The target is a tetratricopeptide repeat protein from Chloroflexota.

Its sequence: MSNKNTEWETHFQEGNSLANAGKHHNAIECFELVIDINPAHNLSWNNIGVAMICLGKYQDALPNFDRAIKIEPNYKEAYHNRGLALMETGQLQEALKDLSKSIELDDTYWSAYRHRSILYQMLKKTDESFQDYLRAKNLESKKP

The starting nanobody, numbered sequentially along the chain: EVQLVESGGGLVQAGGSLRLSCVASGIDISDDTMAWYRQPPGNERDWVATIKGSTLKYADSVKGRFTVSRDNAKNTLYLQMNSLEPEDTATYYCWDDPYIIWGQGTLVTVSS

The two are predicted to dock like this:
């Protein structure tokens, strides 16, 4: 069996391993090596943004999700993750657009419903918050 | 109005050569990181080659056969494809990193 990992794929795998271990600075360095080689690798742009969220650098995360989305406009996770960063920077209407877009792309994406429920509570929209909470809970119980 | 327009694709027999061009308008590509990607029929877009400054990187599947280059005076990126194989059949796209734009693509068909 041949090893099919290319140089950038190896960096991507290492970046994911470091992110899972909570080593977010080191993970970002690995994902940056990926985009130096394969600059339109939308997963790496997204994962830089996620690592920045984990470091509490919410504003710095936003441009990375912007790139991931511009490369692939149907990338539901990038919309979800940008929505989270927008919530933390106080851009609540933009966050609502992003979380709603993530749900439009996949209406079984229970994490996006959960976070939009929290966002609706921040917007003082209690009924909408509760409906999204119920939807997320129902979807989560149906998925293994 | 920023555009990348690829050309030079066509039908070629295995073992043959083609030179693809990507002409940029509305932007100056002289210092940009740029790349070539390809989408085989019915498959996802795959990375082929990147030019960043003087650094050139290639996918393992094309290394030694393909050469990326840039002519700043013509604002044009090139992909020289030698020793073509049927597996190289794809639509080829150029990509400009700072502007985050794709070209329209040019089809390369390699017959056995």
């Amino acid at each position: 069996m041949s090893n099919k990992n290319t140089e950038w794929e190896t960096h991507f795998q290492e970046g994911n391993s470091l992110a899972n271990a909570g080593k977010h600075h080191n993970a970002i360095e690995c994902f940056e090596l990926v985009i130096d080689i394969n600059p339109a690798h939308n997963l790496s742009w997204n994962n830089i943004g996620v690592a920045m969220i984990c470091l509490g650098k919410y504003q710095d995360a936003l441009p990375n999700f912007d790139r991931a989305i511009k490369i692939e406009p149907n990338y539901k996770e990038a919309y979800h993750n940008r929505g989270l960063a927008l919530m933390e920077t106080g851009q609540l209407q933009e966050a609502l657009k992003d979380l709603s877009k993530s749900i439009e792309l996949d209406d079984t994406y229970w994490s996006a419903y959960r976070h939009r429920s929290i966002l609706y509570q921040m917007l003082k929209k209690t009924d909408e918050s509760f409906q999204d909470y119920l939807r997320a809970k129902n979807l989560e119980s149906k998925k293994p | 109005e920023v555009q990348l327009v690829e050309s030079g694709g066509g039908l070629v027999q295995a073992g043959g050569s083609l030179r693809l061009s990507c002409v940029a308008s509305g932007i100056d590509i002289s210092d940009d990181t740029m790349a070539w990607y390809r989408q085989p029929p019915g498959n996802e877009r795959d990375w082929v080659a990147t030019i960043k400054g003087s650094t050139l990187k290639y996918a393992d599947s094309v290394k030694g056969r393909f050469t990326v280059s840039r002519d700043n005076a013509k604002n044009t990126l090139y992909l020289q494809m030698n020793s073509l194989e049927p597996e190289d059949t794809a639509t080829y796209y150029c990509w400009d990193d700072p502007y985050i734009i794709w070209g329209q693509g040019t089809l390369v068909t390699v017959s056995s």

Every structure and binding outcome here is a computed prediction, with nothing measured in an assay.

We begin with two mutations in the binder, p.Lys57Tyr in CDR2 and p.Asp97Asn in CDR3. The change seems to help predicted binding. Position 57 gives up a salt bridge with the target's Glu7 and lays an aromatic ring against its Ile37. Position 97 trades a salt bridge with target Arg67 for a hydrogen bond, keeping its other contacts, and binder Thr33 now meets target Pro39. Covering nonpolar surface may be worth more here than the lost charge pairs. Both mutations are carried forward, and this design becomes the incumbent, the best so far.

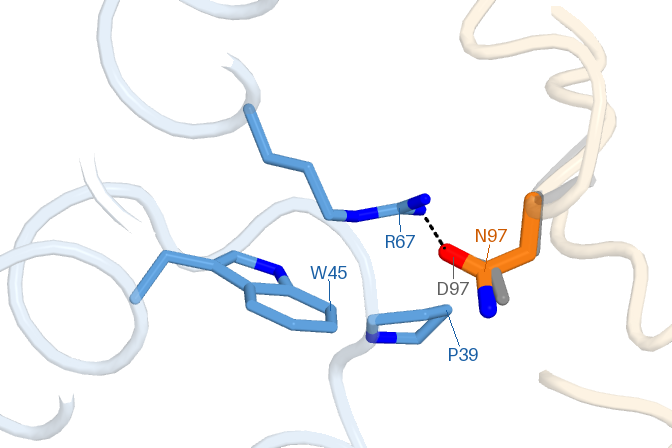
Here is p.Asp97Asn with target Pro39, Trp45 and Arg67, the old side chain in gray, the new in orange and the target's residues in blue. In every panel, a dashed line is a polar contact in that particular model; the discussion ignores those that don't recur across predictions.

Round two pairs p.Thr50Tyr in CDR2 with p.Ile100Trp in CDR3. This variant, modelled with the target, is seemingly a far weaker binder. In the incumbent, Thr50 hydrogen-bonds to the backbone of target Ile37 and touches Pro39, while Ile100 rests on target Arg67 and Lys70. The variant cannot be placed reliably, perhaps because one or both large rings do not fit.

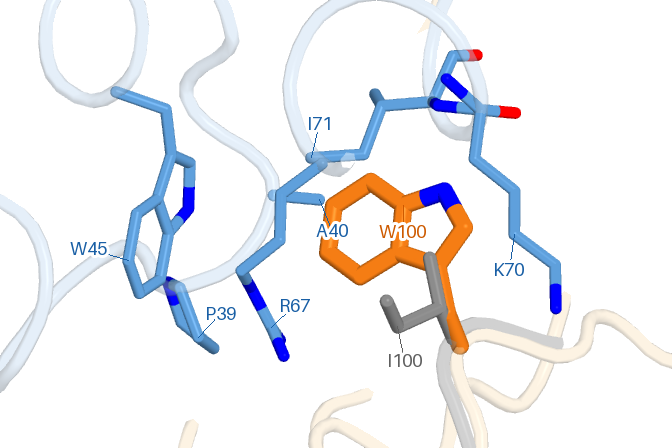
The p.Ile100Trp mutation is overlaid on the incumbent's pose, near target Arg67, Lys70 and Ile71.

Computed for p.Tyr57Phe with p.Pro98Ala in CDR3: essentially unaltered binding. Phenylalanine still covers target Ile37, suggesting that the tyrosine hydroxyl is dispensable. Binder Pro98 only grazes target Arg67, so alanine has little to lose. A hydrogen bond appears from binder Trp102 to the backbone of target Ile71, without evident benefit, and the incumbent stays.

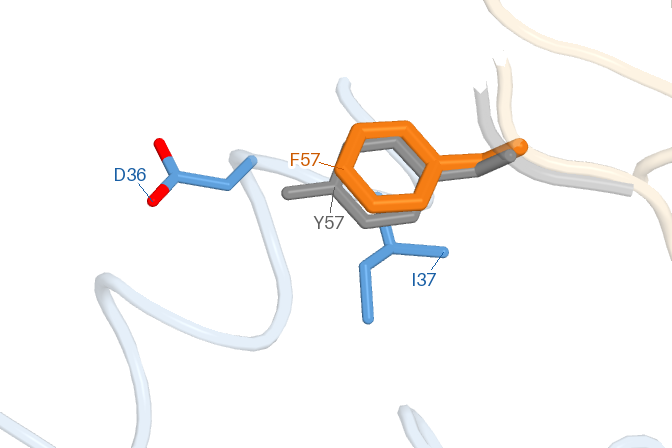
We see p.Tyr57Phe beside target Asp36 and Ile37.

Round four tries p.Tyr57Gln and p.Ala59Ile, both in CDR2. The change seems to hurt predicted binding badly. Ile59 reaches target Thr6, where alanine has no lasting contact. But Gln57 merely brushes target Glu7, Asp36 and Ile37, and binder Thr33 leaves target Pro39. A polar amide is probably a poor cover for isoleucine, although either mutation could be responsible.

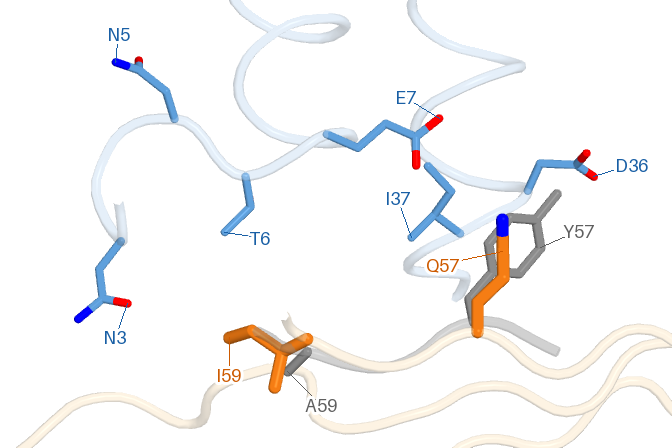
Both p.Tyr57Gln and p.Ala59Ile appear with target Thr6, Glu7, Asp36 and Ile37.

Next come p.Tyr58Asp in CDR2 and p.Trp95His in CDR3. Modelled in the complex, this variant looks like a much weaker binder, and it finds no dependable pose. The incumbent's Tyr58 has no regular partner on the target, whereas its Trp95 spans target Pro39, Ala40 and Ile71. Suspicion therefore falls on histidine, which is smaller and more polar than the tryptophan it replaces.

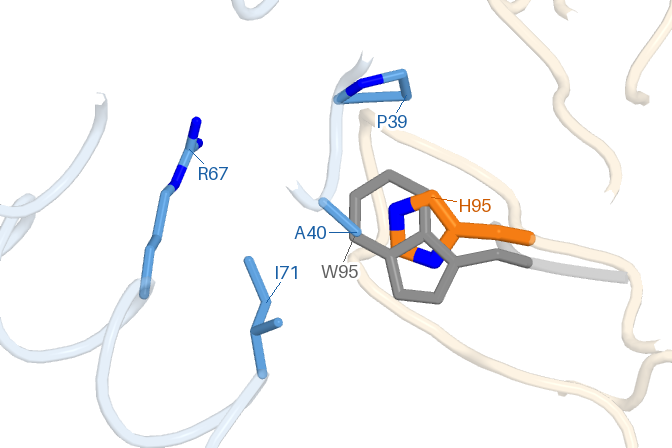
This view shows p.Trp95His among target Pro39, Ala40, Arg67 and Ile71.

For p.Tyr57Lys with p.Asn97Ile, the computation gives far weaker binding. The binder's placement is uncertain, so we reason from the old contacts. Lysine removes the ring from target Ile37, and isoleucine's side chain cannot hydrogen-bond to target Arg67. The starting design docks with Lys57, so Ile97, or the combination, is the likelier reason the pose is lost.

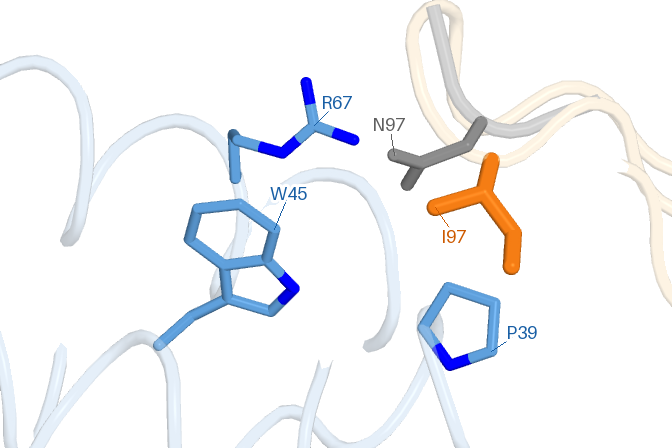
Superimposed on the incumbent's pose, p.Asn97Ile is drawn with target Pro39, Trp45 and Arg67.

In round seven, the p.Asn97Asp and p.Pro98Glu change seems to do nothing to predicted binding. Asp97 restores the salt bridge with target Arg67, and Glu98 makes no consistent contact. Aspartate and asparagine look interchangeable here, which hints that the first round's gain owes more to Tyr57. We keep the incumbent.

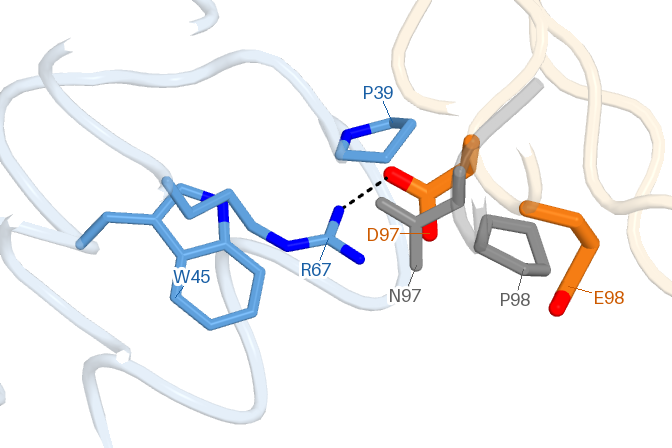
Here p.Asn97Asp and p.Pro98Glu are shown with target Pro39, Trp45 and Arg67.

The variant with p.Tyr58Lys and, in CDR3, p.Tyr99Gln is seemingly no different as a binder when modelled with the target. Position 58 still has no steady partner. Position 99 keeps its backbone hydrogen bond to target Lys70, which may explain why its ring can go. Binder Thr33 loses touch with target Pro39 at no apparent cost, and the incumbent stands.

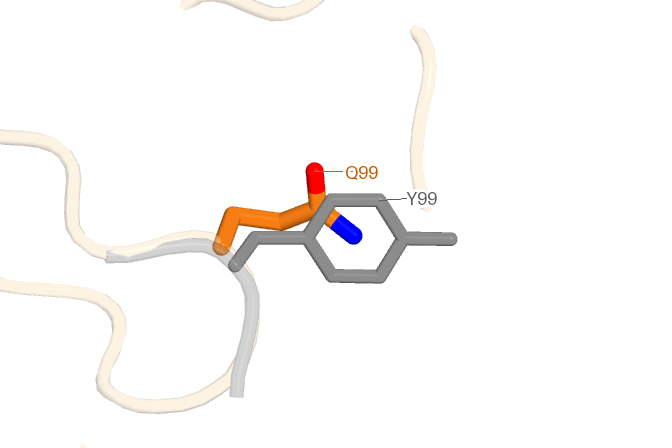
The p.Tyr99Gln mutation appears with no target residue near enough to draw.

Computed for p.Ala35Pro in CDR1 with p.Tyr57Phe: much weaker binding, and no trustworthy arrangement of the complex. Phe57 is tolerated in round three, which points to the proline. The incumbent's Ala35 sits against target Pro39, and proline, with its constrained backbone and missing amide hydrogen, may distort the strand supporting that contact.

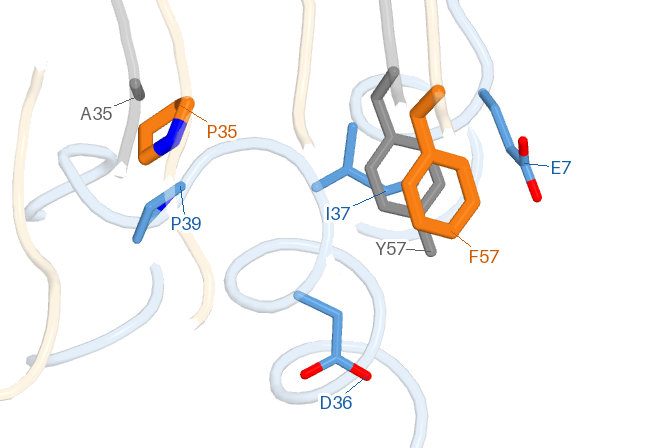
We see p.Ala35Pro and p.Tyr57Phe with target Glu7, Asp36, Ile37 and Pro39.

Round ten brings p.Thr50Trp and p.Tyr57Gln. In the prediction, the change seems to hurt greatly. No convincing pose emerges, and both mutations are suspect. Tryptophan puts a bulky ring where threonine reaches the backbone of target Ile37, while glutamine again takes the aromatic cover off that residue.

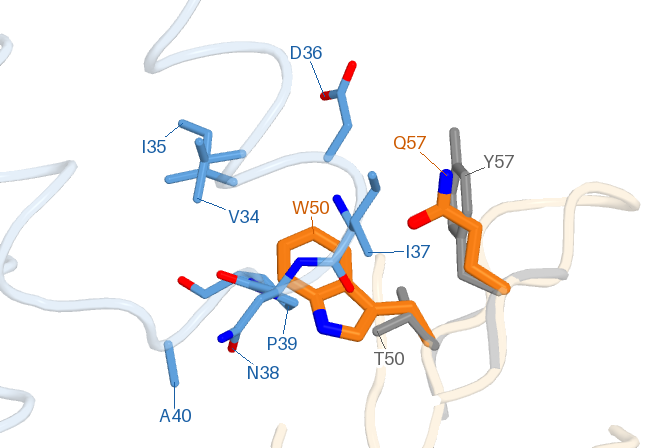
Laid onto the incumbent's pose, p.Thr50Trp and p.Tyr57Gln appear beside the target's stretch from Val34 to Ala40.

The p.Thr50Met and p.Tyr58Asn variant, modelled with the target, appears to bind far more weakly. Its docking is unresolved. Position 58 accepts lysine in round eight, whereas every larger replacement for binder Thr50 accompanies a steep drop. I infer a tight site that suits a small hydrogen-bonding residue, though position 50 never changes alone.

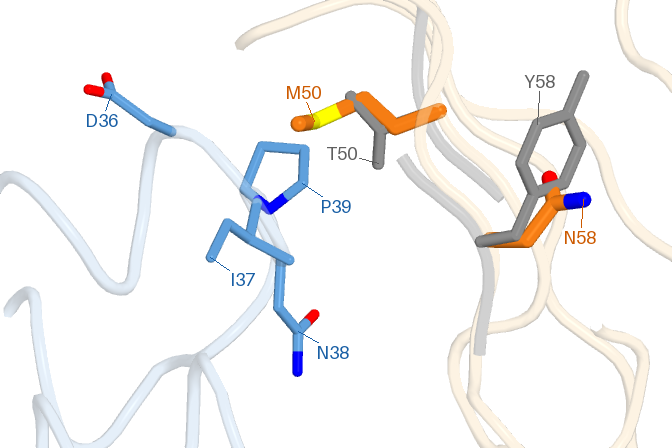
This overlay on the incumbent's pose shows p.Thr50Met and p.Tyr58Asn with target Asp36, Ile37, Asn38 and Pro39.

For p.Tyr57Met with p.Trp95Ile, computed binding is much weaker. Methionine keeps the contact with target Ile37, but Ile95 scarcely reaches target Pro39 and Ala40 and no longer meets Ile71. Binder Asn97 also loses its hydrogen bonds to target Arg67, and binder Thr33 comes off Pro39. Tryptophan's broad ring may both cover this patch and hold the rest of CDR3 in position.

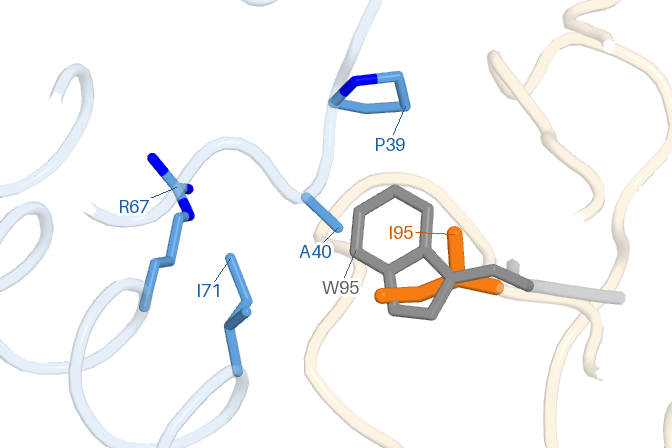
Here is p.Trp95Ile with target Pro39, Ala40, Arg67 and Ile71.

Round thirteen tries p.Asn97His and p.Tyr99Glu, a change that seems to hurt predicted binding. Glu99 preserves the backbone bond to target Lys70. His97, however, leans on target Trp45, abandoning asparagine's contacts with target Pro39 and Arg67. That exchange plausibly explains the loss, although the added negative charge could also matter.

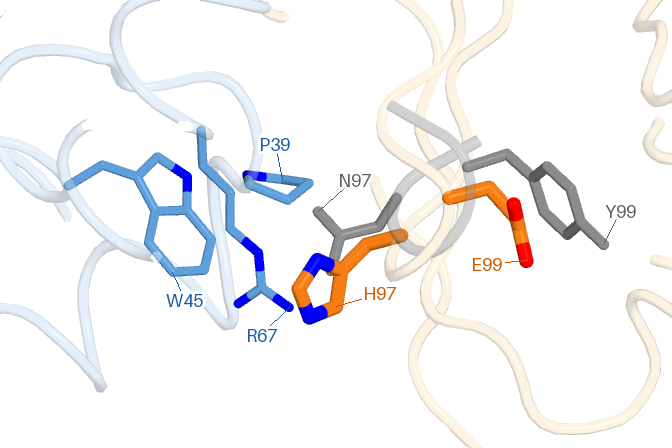
The p.Asn97His and p.Tyr99Glu mutations are drawn with target Pro39, Trp45 and Arg67.

Now take p.Asn97Asp with p.Tyr99Trp. The modelled variant is seemingly a far weaker binder. Asp97 forms its salt bridge with target Arg67, but the backbone bond to that residue and the contact with target Pro39 are gone. Trp99 retains the backbone bond to target Lys70. Since Asp97 keeps all its contacts in round seven, the bulky tryptophan may be shifting the loop.

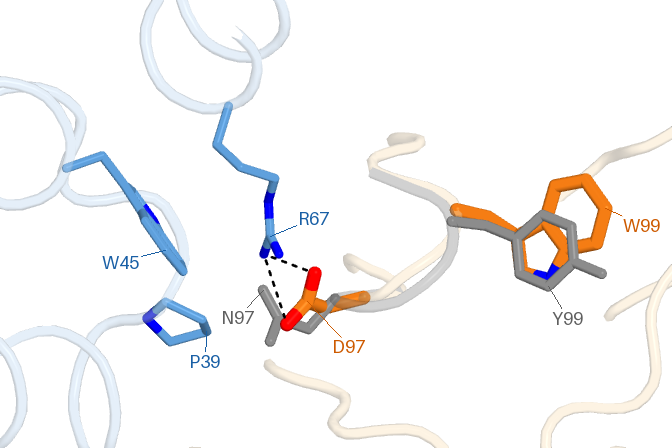
This view places p.Asn97Asp and p.Tyr99Trp alongside target Pro39, Trp45 and Arg67.

Computed for p.Pro98Ala with p.Ile100Pro: tighter binding. Pro100 rests on target Arg67 and Lys70 just as isoleucine does, and Ala98 has no stable contact. Elsewhere, binder Trp95 now reaches target Arg67, and binder Trp102 hydrogen-bonds to the backbone of target Ile71. Ala98 and that bond both occur in round three without a gain, so Pro100, alone or with Ala98, may shape the loop more favorably. This variant becomes the incumbent.

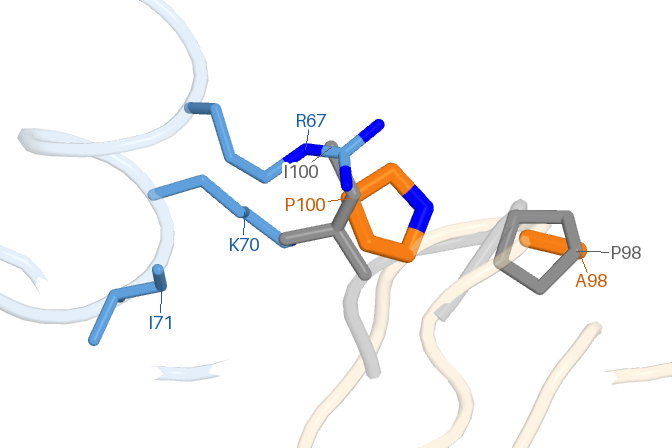
We see p.Pro98Ala and p.Ile100Pro with target Arg67, Lys70 and Ile71.

On that background come p.Asn97His and p.Ile101Pro, both in CDR3. Modelled with the target, the variant seems a weaker binder. His97 lies against target Trp45 and Arg67 and keeps the backbone bond, but loses the side-chain hydrogen bond to Arg67 and the contact with target Pro39. Position 101 only skims target Lys70, before and after. Binder Trp95 lets go of Arg67, and new packing by binder Lys52 on target Asp36 and binder Trp102 on target Ile71 apparently cannot compensate. Neither mutation is kept.

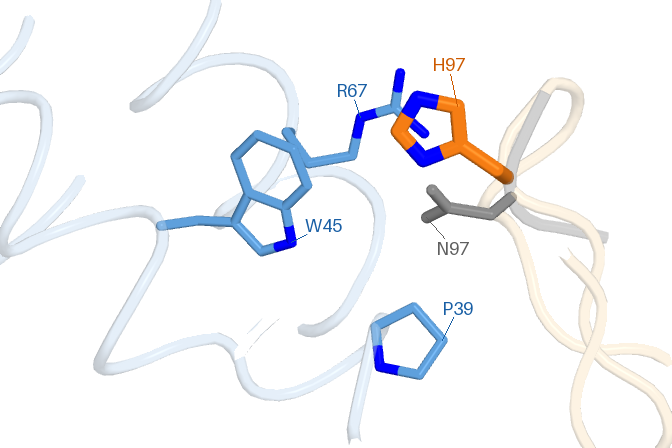
Here p.Asn97His appears among target Pro39, Trp45 and Arg67.

The best design overall is therefore the one from round fifteen, carrying p.Lys57Tyr, p.Asp97Asn, p.Pro98Ala and p.Ile100Pro. It is predicted to bind far better than the start, with a confidently modelled interface.

Its sequence: EVQLVESGGGLVQAGGSLRLSCVASGIDISDDTMAWYRQPPGNERDWVATIKGSTLYYADSVKGRFTVSRDNAKNTLYLQMNSLEPEDTATYYCWDNAYPIWGQGTLVTVSS

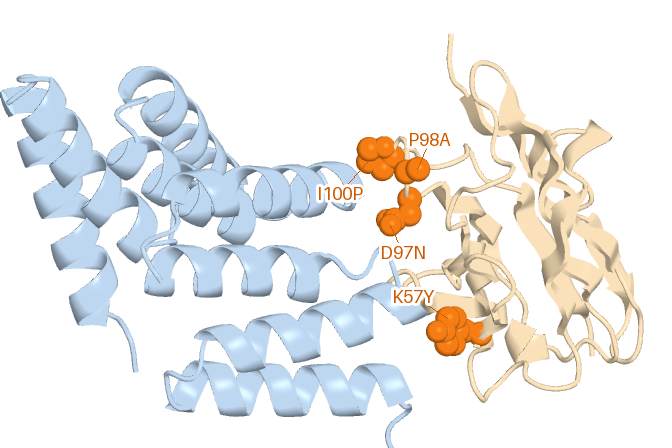
The whole final complex has the target in pale blue and the binder in pale orange, with orange spheres marking side chains that differ from the start.

So what does this target want? The predictions favor a binder that covers the target's Ile37, Pro39, Ala40 and Ile71 with nonpolar surface while hydrogen-bonding to the nearby backbone. On the binder, that means a broad tryptophan at 95, an aromatic ring at 57, either tyrosine or phenylalanine, and small residues close in, alanine at 35 and threonine at 50. Facing the target's helical Arg67 and Lys70, they favor asparagine or aspartate at 97, and proline at 100 alongside alanine at 98.

The binder's framework carries part of the interface too. Its Tyr37 hydrogen-bonds to target Asn38 and Ala40, its Trp47 covers target Trp8, Ile37 and Asn38, and its Trp102 meets target Ala40 and Ile71. In CDR2, Lys52 pairs with target Asp36. None of these is mutated, so the case for keeping them rests on modelled contacts alone.

Binder positions 58, 98 and 99 appear to allow some variety. Because the mutations come in pairs, the cautions remain inferences, but the predictions argue against bulk at 50, proline at 35, glutamine or lysine at 57, smaller residues at 95, histidine or isoleucine at 97, and tryptophan at 99.